Engineer: The target is a polyketide cyclase from Deinococcus, or possibly one domain of it. Its site combines loops, strands and a helical surface.

Target sequence: MWTYEHQAITTATPDALYRLWTNVTTWPEWNTDLQRADLRGAFTTGSHIDMLSAQGTLTLRLTDVQEHHAFTDEVELDGLHVRTTHRLDALPDGRTRITYRMEITGEHADTRGAEIGPAITGDFPDTVAALIRHAER

Starting minibinder, 63 residues: GEEERRRELIHEFKRLARKAAKVLAIAKLGVKYGSTTPELLQYQLNAAEDLIRQMKEVLKELQ

Computed backbone of the complex, before any changes:
């Protein structure tokens, strides 16, 4: 298994952040790795998100959705299982903690995950920072 | 100001470079593991070329 986690704190509310997550067609406005994103169906477990980036097309499956709190997506890449969890936690001081966590499992995930994982997650800090800037406007 | 604009251009250059490095790393792994196609590699190479072109434009603004 290979894992990576990035966290950040914002004054934006969980509701404001979650609305940006559910508005999938606008993801390229703050997720700088994406050229396009399209949601098939509702933002619920079982739905798919089609993305276009420099790497090509990729279809994510939503595997867990907790309204205003979290969602998890999964994709298969060359015998690897890539699970990404996005979480919002309200803090006692009224701020929100955002967590993006990736877990890579499957065939030779210890070595292959270490090769591909940093490339995929290397933009998480910039992506989360851009999400925060977008939500705080 | 001039310092703020320069800092923004340097940040943009680094962002583009990271994106280009990512696409090439993914393409290389696809070849290594035999999990890609000539069509996908061509798409990825074209994307990398465009990112490098954008980096050259940023460089011109820094000069």
């Amino acid at each position: 298994m290979w894992t990576y986690e990035h966290q950040a704190i914002t004054t934006a509310t969980p509701d404001a952040l979650y609305r940006l997550w559910t508005n999938v067609t606008t993801w390229p406005e703050w997720n700088t790795d994406l050229q396009r994103a399209d949601l098939r169906g509702a933002f619920t477990t079982g739905s798919h998100i089609d993305m276009l980036s420099a790497q090509g097309t990729l279809t994510l499956r939503l595997t867990d959705v907790q309204e205003h709190h979290a969602f998890t997506d999964e994709v298969e890449l060359d015998g690897l299982h890539v699970r990404t969890t996005h979480r919002l936690d309200a803090l006692p001081d009224g701020r929100t903690r955002i967590t993006y966590r990736m877990e890579i499992t499957g065939e030779h995930a210890d070595t292959r995950g270490a090769e591909i994982g940093p490339a995929i997650t290397g933009d998480f800090p910039d992506t989360v920072a851009a999400l925060i800037r977008h939500a705080e406007r | 100001g001039e310092e703020e604009r320069r800092r923004e251009l340097i940040h943009e250059f680094k962002r583009l470079a990271r994106k280009a490095a990512k696409v090439l790393a993914i393409a290389k792994l696809g070849v290594k593991y035999g999990s890609t196609t000539p069509e996908l590699l061509q798409y990825q190479l074209n994307a990398a070329e465009d990112l490098i072109r954008q980096m050259k434009e940023v460089l011109k603004e820094l000069q």

Analyst: The binder's first helix runs along target Arg112 to Asp126, a stretch mixing charged and nonpolar side chains. Its second helix meets the target loop from Ser53 to Gly56. Every structure here, and every gain, loss or tie, is a computational estimate rather than a measurement. Each trial edits the reference, meaning the best binder so far, and is compared with it.

Engineer: Binder Tyr43 hydrogen-bonds to the backbone of target Ser53 and lies against Ala54, Gln55 and Gly56. What does Y43K do?

Analyst: It is predicted to bind much more weakly. No reliable placement emerges, so the new contacts are unknown. Lysine probably cannot replace a flat ring against this loop.

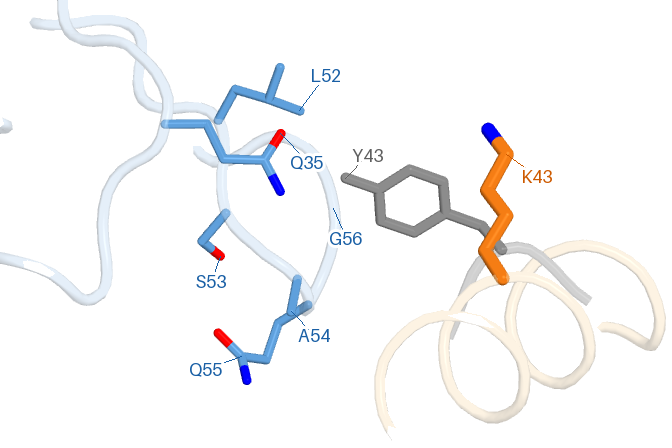
Y43K beside target Ser53 to Gly56, with the old side chain gray, the new one orange and target residues blue. Each close-up shows one of several predicted models, with close polar atoms joined by dashes; the text goes by what most predictions agree on, which may be fewer bonds.

Engineer: And A47T, where the binder's alanine rests on target Ala54?

Analyst: That is computed to be strongly unfavorable. The modelled complex is too uncertain to interpret, though a branched threonine may be too bulky here.

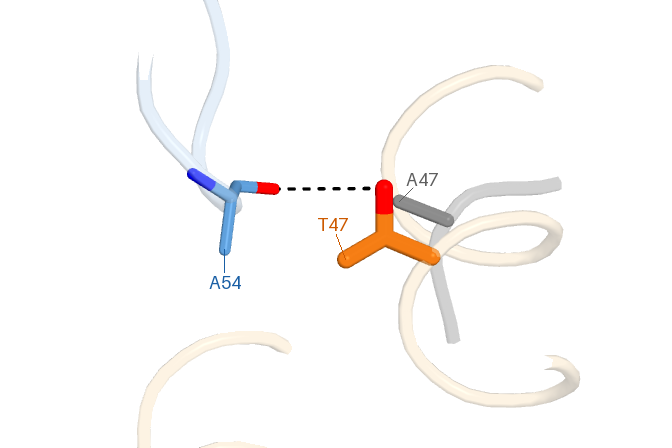
A47T with target Ala54.

Engineer: What about R15K/L40K? Binder Arg15 grazes target Thr32, and binder Leu40 grazes target Gln55 and Gly56.

Analyst: The pair is expected to reduce affinity. Both lysines remain peripheral, while binder Lys22 and Gln44 lose their packing against target Gln55. That indirect change may matter, but neither edit can be singled out.

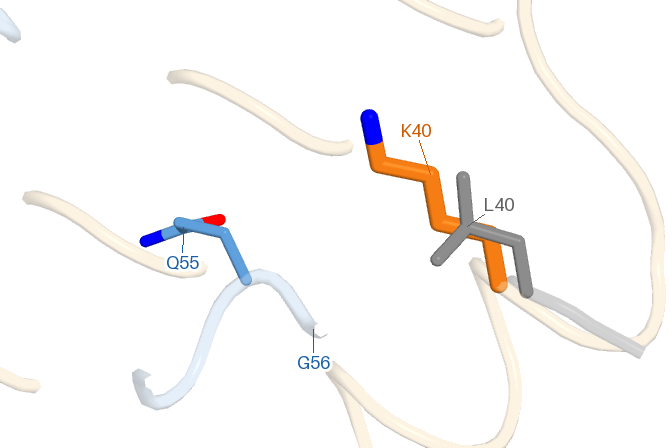
L40K near target Gln55 and Gly56.

Engineer: Binder Ile26 touches target Gln55 and Ile116. How does I26F fare?

Analyst: This variant is predicted to bind more tightly and becomes the reference. The ring keeps those contacts and reaches target Ile120, probably burying more nonpolar surface.

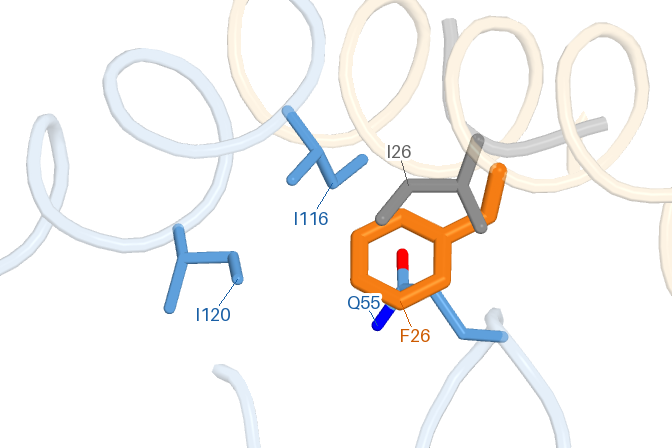
I26F among target Gln55, Ile116 and Ile120.

Engineer: Take Y33Q/Y43L. Binder Tyr33 leans on target Arg112 and hydrogen-bonds to Glu115, while binder Tyr43 covers the target's Ser53 loop.

Analyst: A much weaker binder is expected. The glutamine touches target Asp78 instead, and the leucine finds no stable partner. Binder Gln44 and Ala47 also lose packing, suggesting a loosened second helix, although either edit could contribute.

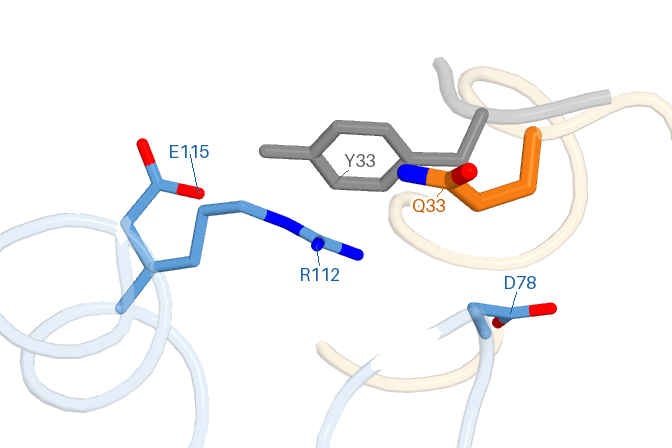
Y33Q with target Asp78, Arg112 and Glu115.

Engineer: In Q42E/A47G, binder Gln42 has no lasting target contact, and binder Ala47 meets target Ala54. What happens?

Analyst: Predicted affinity is about the same, so the reference stays. Neither new residue holds a target contact, which suggests the alanine's methyl group is dispensable.

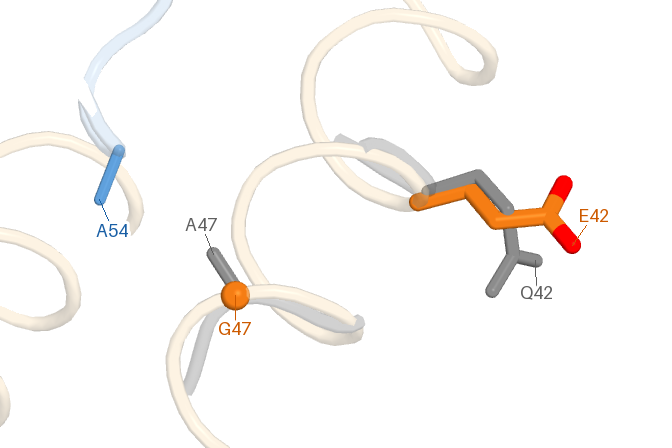
Q42E/A47G with target Ala54.

Engineer: How about K22R/F26V? Binder Lys22 touches target Gln55 and Ala119 and forms a salt bridge with Asp123. Binder Phe26 spans target Gln55, Ile116 and Ile120.

Analyst: It is predicted to bind more weakly. Arginine pairs with target Asp33 and Asp123, but valine reaches only target Gln55. Uncovering the target isoleucines is a plausible cost, though the edits are not separated.

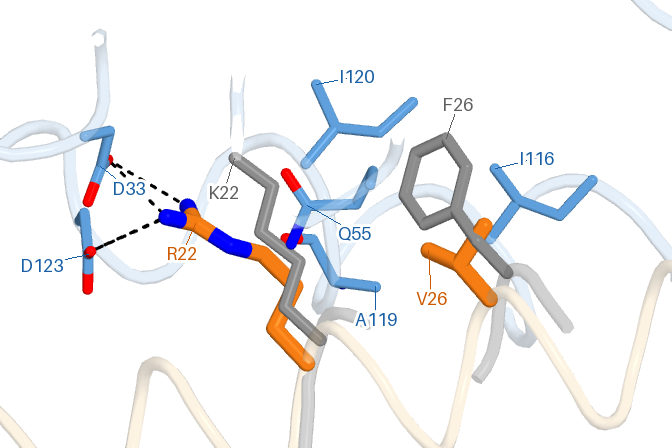
K22R/F26V with target Asp33, Gln55, Ile116, Ile120 and Asp123.

Engineer: Y43S replaces the binder tyrosine that contacts target Ser53, Ala54 and Gly56. What is the estimate?

Analyst: It is expected to reduce affinity sharply. Serine makes no persistent contact. A hydroxyl alone seems insufficient without the ring's reach and surface.

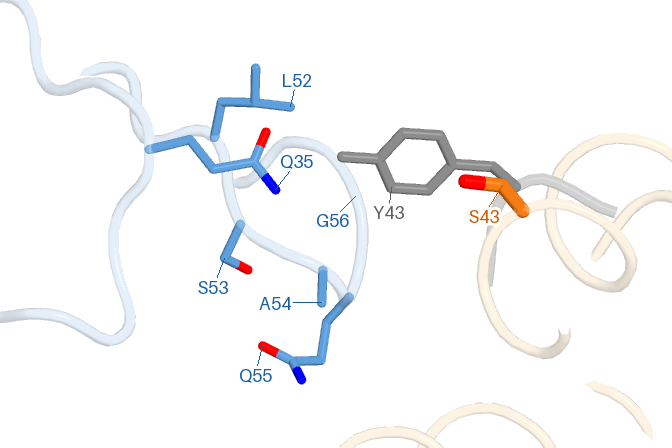
Y43S beside target Ser53, Ala54 and Gly56.

Engineer: Consider L29F/Y33M. Binder Leu29 sits against target Glu115 and Ile116, and binder Tyr33 against target Arg112 and Glu115.

Analyst: Together they are expected to enhance affinity, and both enter the reference. The phenylalanine adds target Asp78, Leu80 and Arg112 to the leucine's partners. Methionine gives up the hydrogen bond to target Glu115 but lies against Asp78 and Arg112. Binder Phe26 also gains target Leu77 and Ala119. Broader packing likely explains the gain, with credit going to the pair.

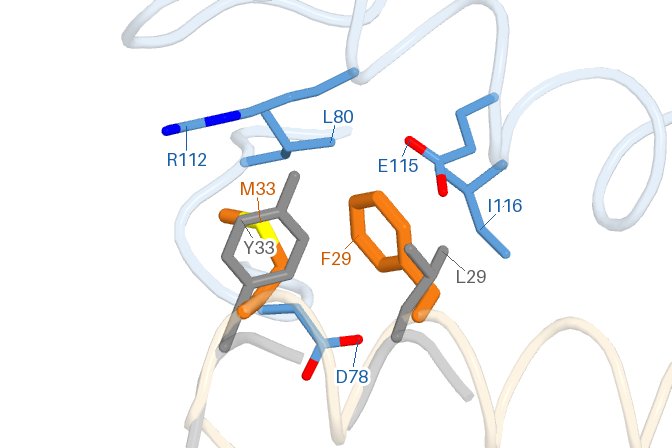
L29F/Y33M among target Asp78, Leu80, Arg112, Glu115 and Ile116.

Engineer: What of R15T/A47F? Binder Arg15 skims target Thr32, and binder Ala47 still rests on target Ala54.

Analyst: The combination is computed to be highly unfavorable. Threonine only brushes target Asp126. The new ring touches target Ala54, but binder Phe26 loses target Leu77 and Ala119. Given A47T, I suspect bulk at position 47 shifts the binder, though this pair cannot establish that.

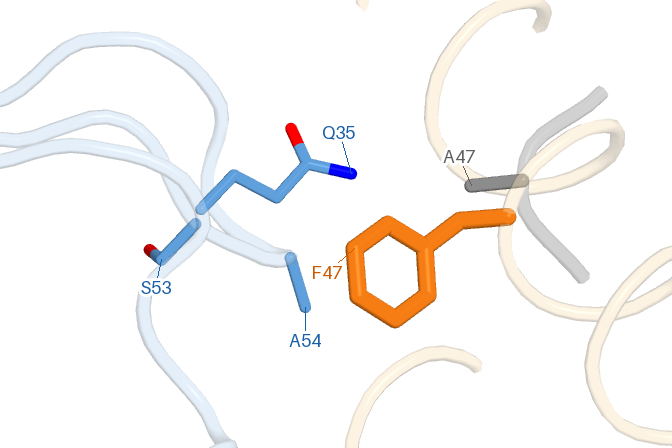
A47F near target Gln35, Ser53 and Ala54.

Engineer: R15N/L51F changes that same arginine near target Thr32, plus binder Leu51, which has no regular target partner. How does it compare?

Analyst: It is expected to be a stronger binder and takes over as the reference. Binder Phe51 reaches target Ala54, while the asparagine lightly touches target Thr32 and Asp126. Binder Arg18 trades a salt bridge with target Asp126 for one with Asp33. Either the added packing or the rearranged charges could be responsible.

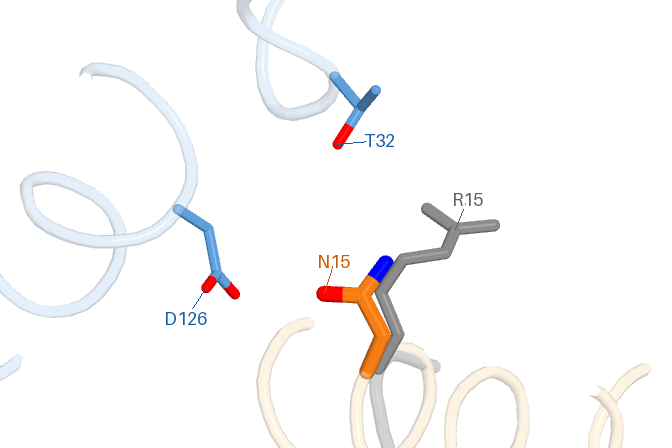
R15N with target Thr32 and Asp126.

Engineer: Binder Lys22 now forms salt bridges with target Asp33 and Asp123 and touches Gln55 and Ala119. What does K22M do?

Analyst: It is predicted to bind more weakly. Methionine retains only target Ala119. It is similar in length to lysine but neutral, so the positive charge between the aspartates probably matters.

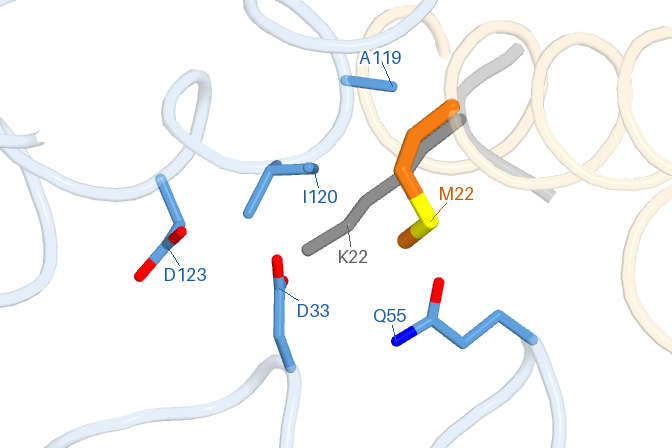
K22M with target Asp33, Ala119 and Asp123.

Engineer: And K22V/Q44H? Besides that bridging lysine, it changes binder Gln44, which lies against target Gln55 and hydrogen-bonds to its backbone.

Analyst: This is expected to be a far weaker binder. Histidine preserves the glutamine's contacts, while valine touches only target Ala119. The lost salt bridges likely contribute, but the contacts do not explain why the drop exceeds that of K22M.

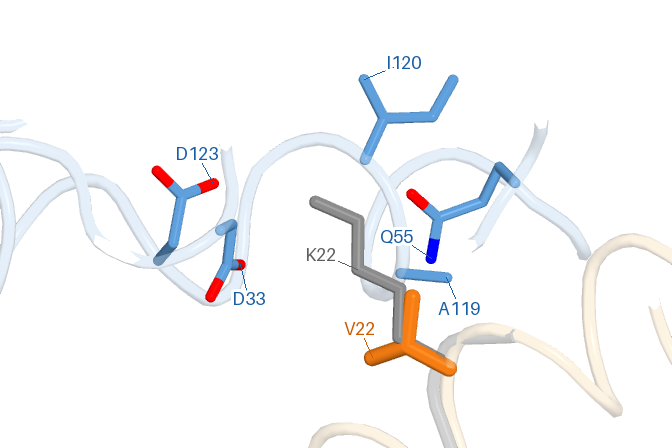
K22V with target Asp33, Ala119 and Asp123.

Engineer: Binder Asn15 just brushes target Thr32 and Asp126. What follows from N15Q?

Analyst: The edit is computed to be roughly neutral and is not kept. Glutamine hydrogen-bonds to target Asp126, but at the interface's edge that may merely replace a bond to water.

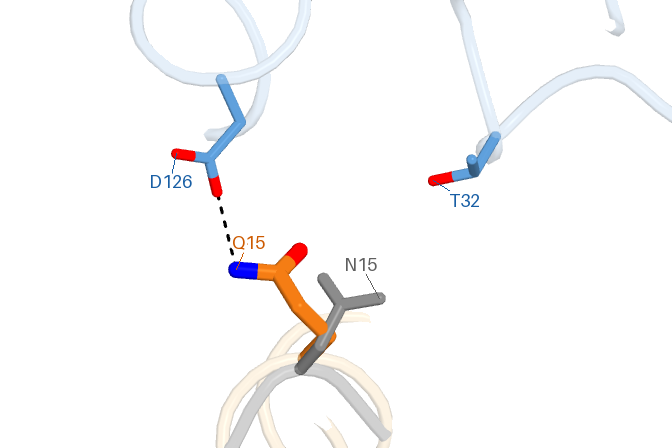
N15Q near target Thr32 and Asp126.

Engineer: Ser35, in the binder's loop, touches target Asp78 and hydrogen-bonds to it. How about S35Y?

Analyst: Predicted affinity hardly changes, and the serine stays. Tyrosine lies against target Asp78 and Gly79 without the hydrogen bond, perhaps an even trade.

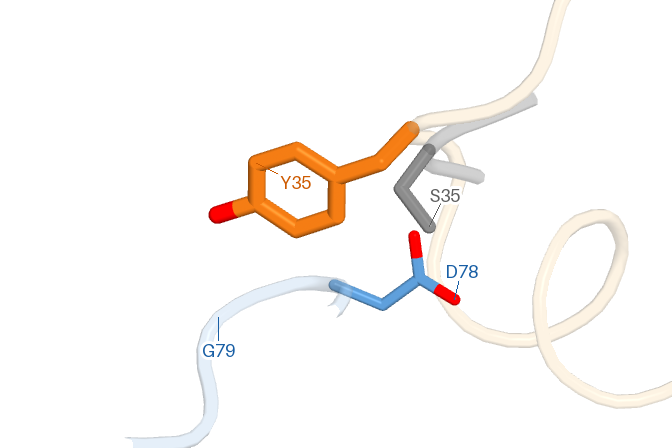
S35Y beside target Asp78 and Gly79.

Engineer: In K19H/K32N, binder Lys19 hydrogen-bonds to the backbone of target Thr32, and binder Lys32 forms a salt bridge with target Glu115. What is the result?

Analyst: The pair is computed to be unfavorable. Histidine touches target Thr32 and hydrogen-bonds to Asp33, asparagine hydrogen-bonds to target Glu115, and binder Lys22 loses its bridge to target Asp123. Removing positive charge probably suits this acidic surface poorly, though each edit's share is unknown.

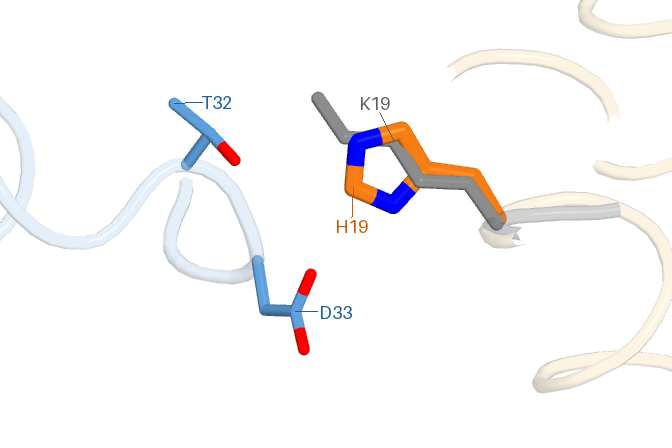
K19H with target Thr32 and Asp33.

Engineer: Binder Val23 sits against target Ala54. What does V23I do?

Analyst: It is expected to reduce affinity. Isoleucine touches the same residue, so the contacts offer no explanation. Its extra carbon may crowd the loop.

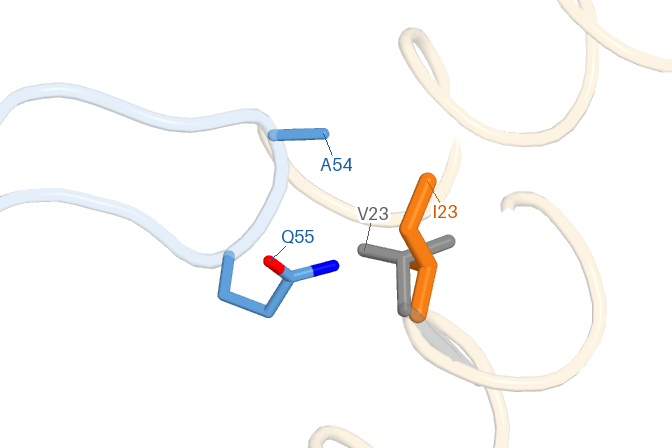
V23I near target Ala54 and Gln55.

Engineer: Which design is best overall?

Analyst: The one carrying R15N/I26F/L29F/Y33M/L51F, which is predicted to bind much more tightly than the start, with a confidently modelled interface.

Its sequence: GEEERRRELIHEFKNLARKAAKVLAFAKFGVKMGSTTPELLQYQLNAAEDFIRQMKEVLKELQ

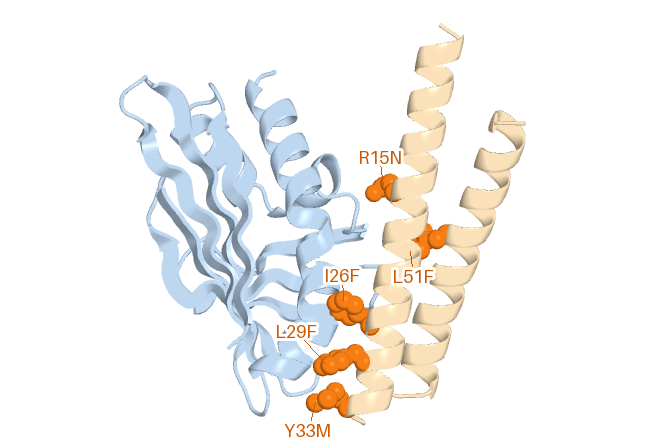
The final complex, with the target pale blue, the binder pale orange and side chains that differ from the start as orange spheres.

Engineer: What does this target want from a binder?

Analyst: The predictions favor large nonpolar side chains on the first helix. Binder Phe26 covers target Ile116 and Ile120, and binder Phe29 and Met33, supported only as a pair, extend the packing toward target Asp78, Leu80 and Arg112. They also favor positive charge at binder position 22, between target Asp33 and Asp123, and keeping binder Lys19 and Lys32, again on joint evidence.

On the second helix, they favor binder Tyr43 against the target's Ser53 loop, a tiny residue at position 47, and Phe51 when accompanied by Asn15. Binder positions 15 and 35 tolerate some variation. The predictions argue against replacing the ring at 43, neutralizing 22, or adding bulk at 23 and 47, where the binder already meets target Ala54.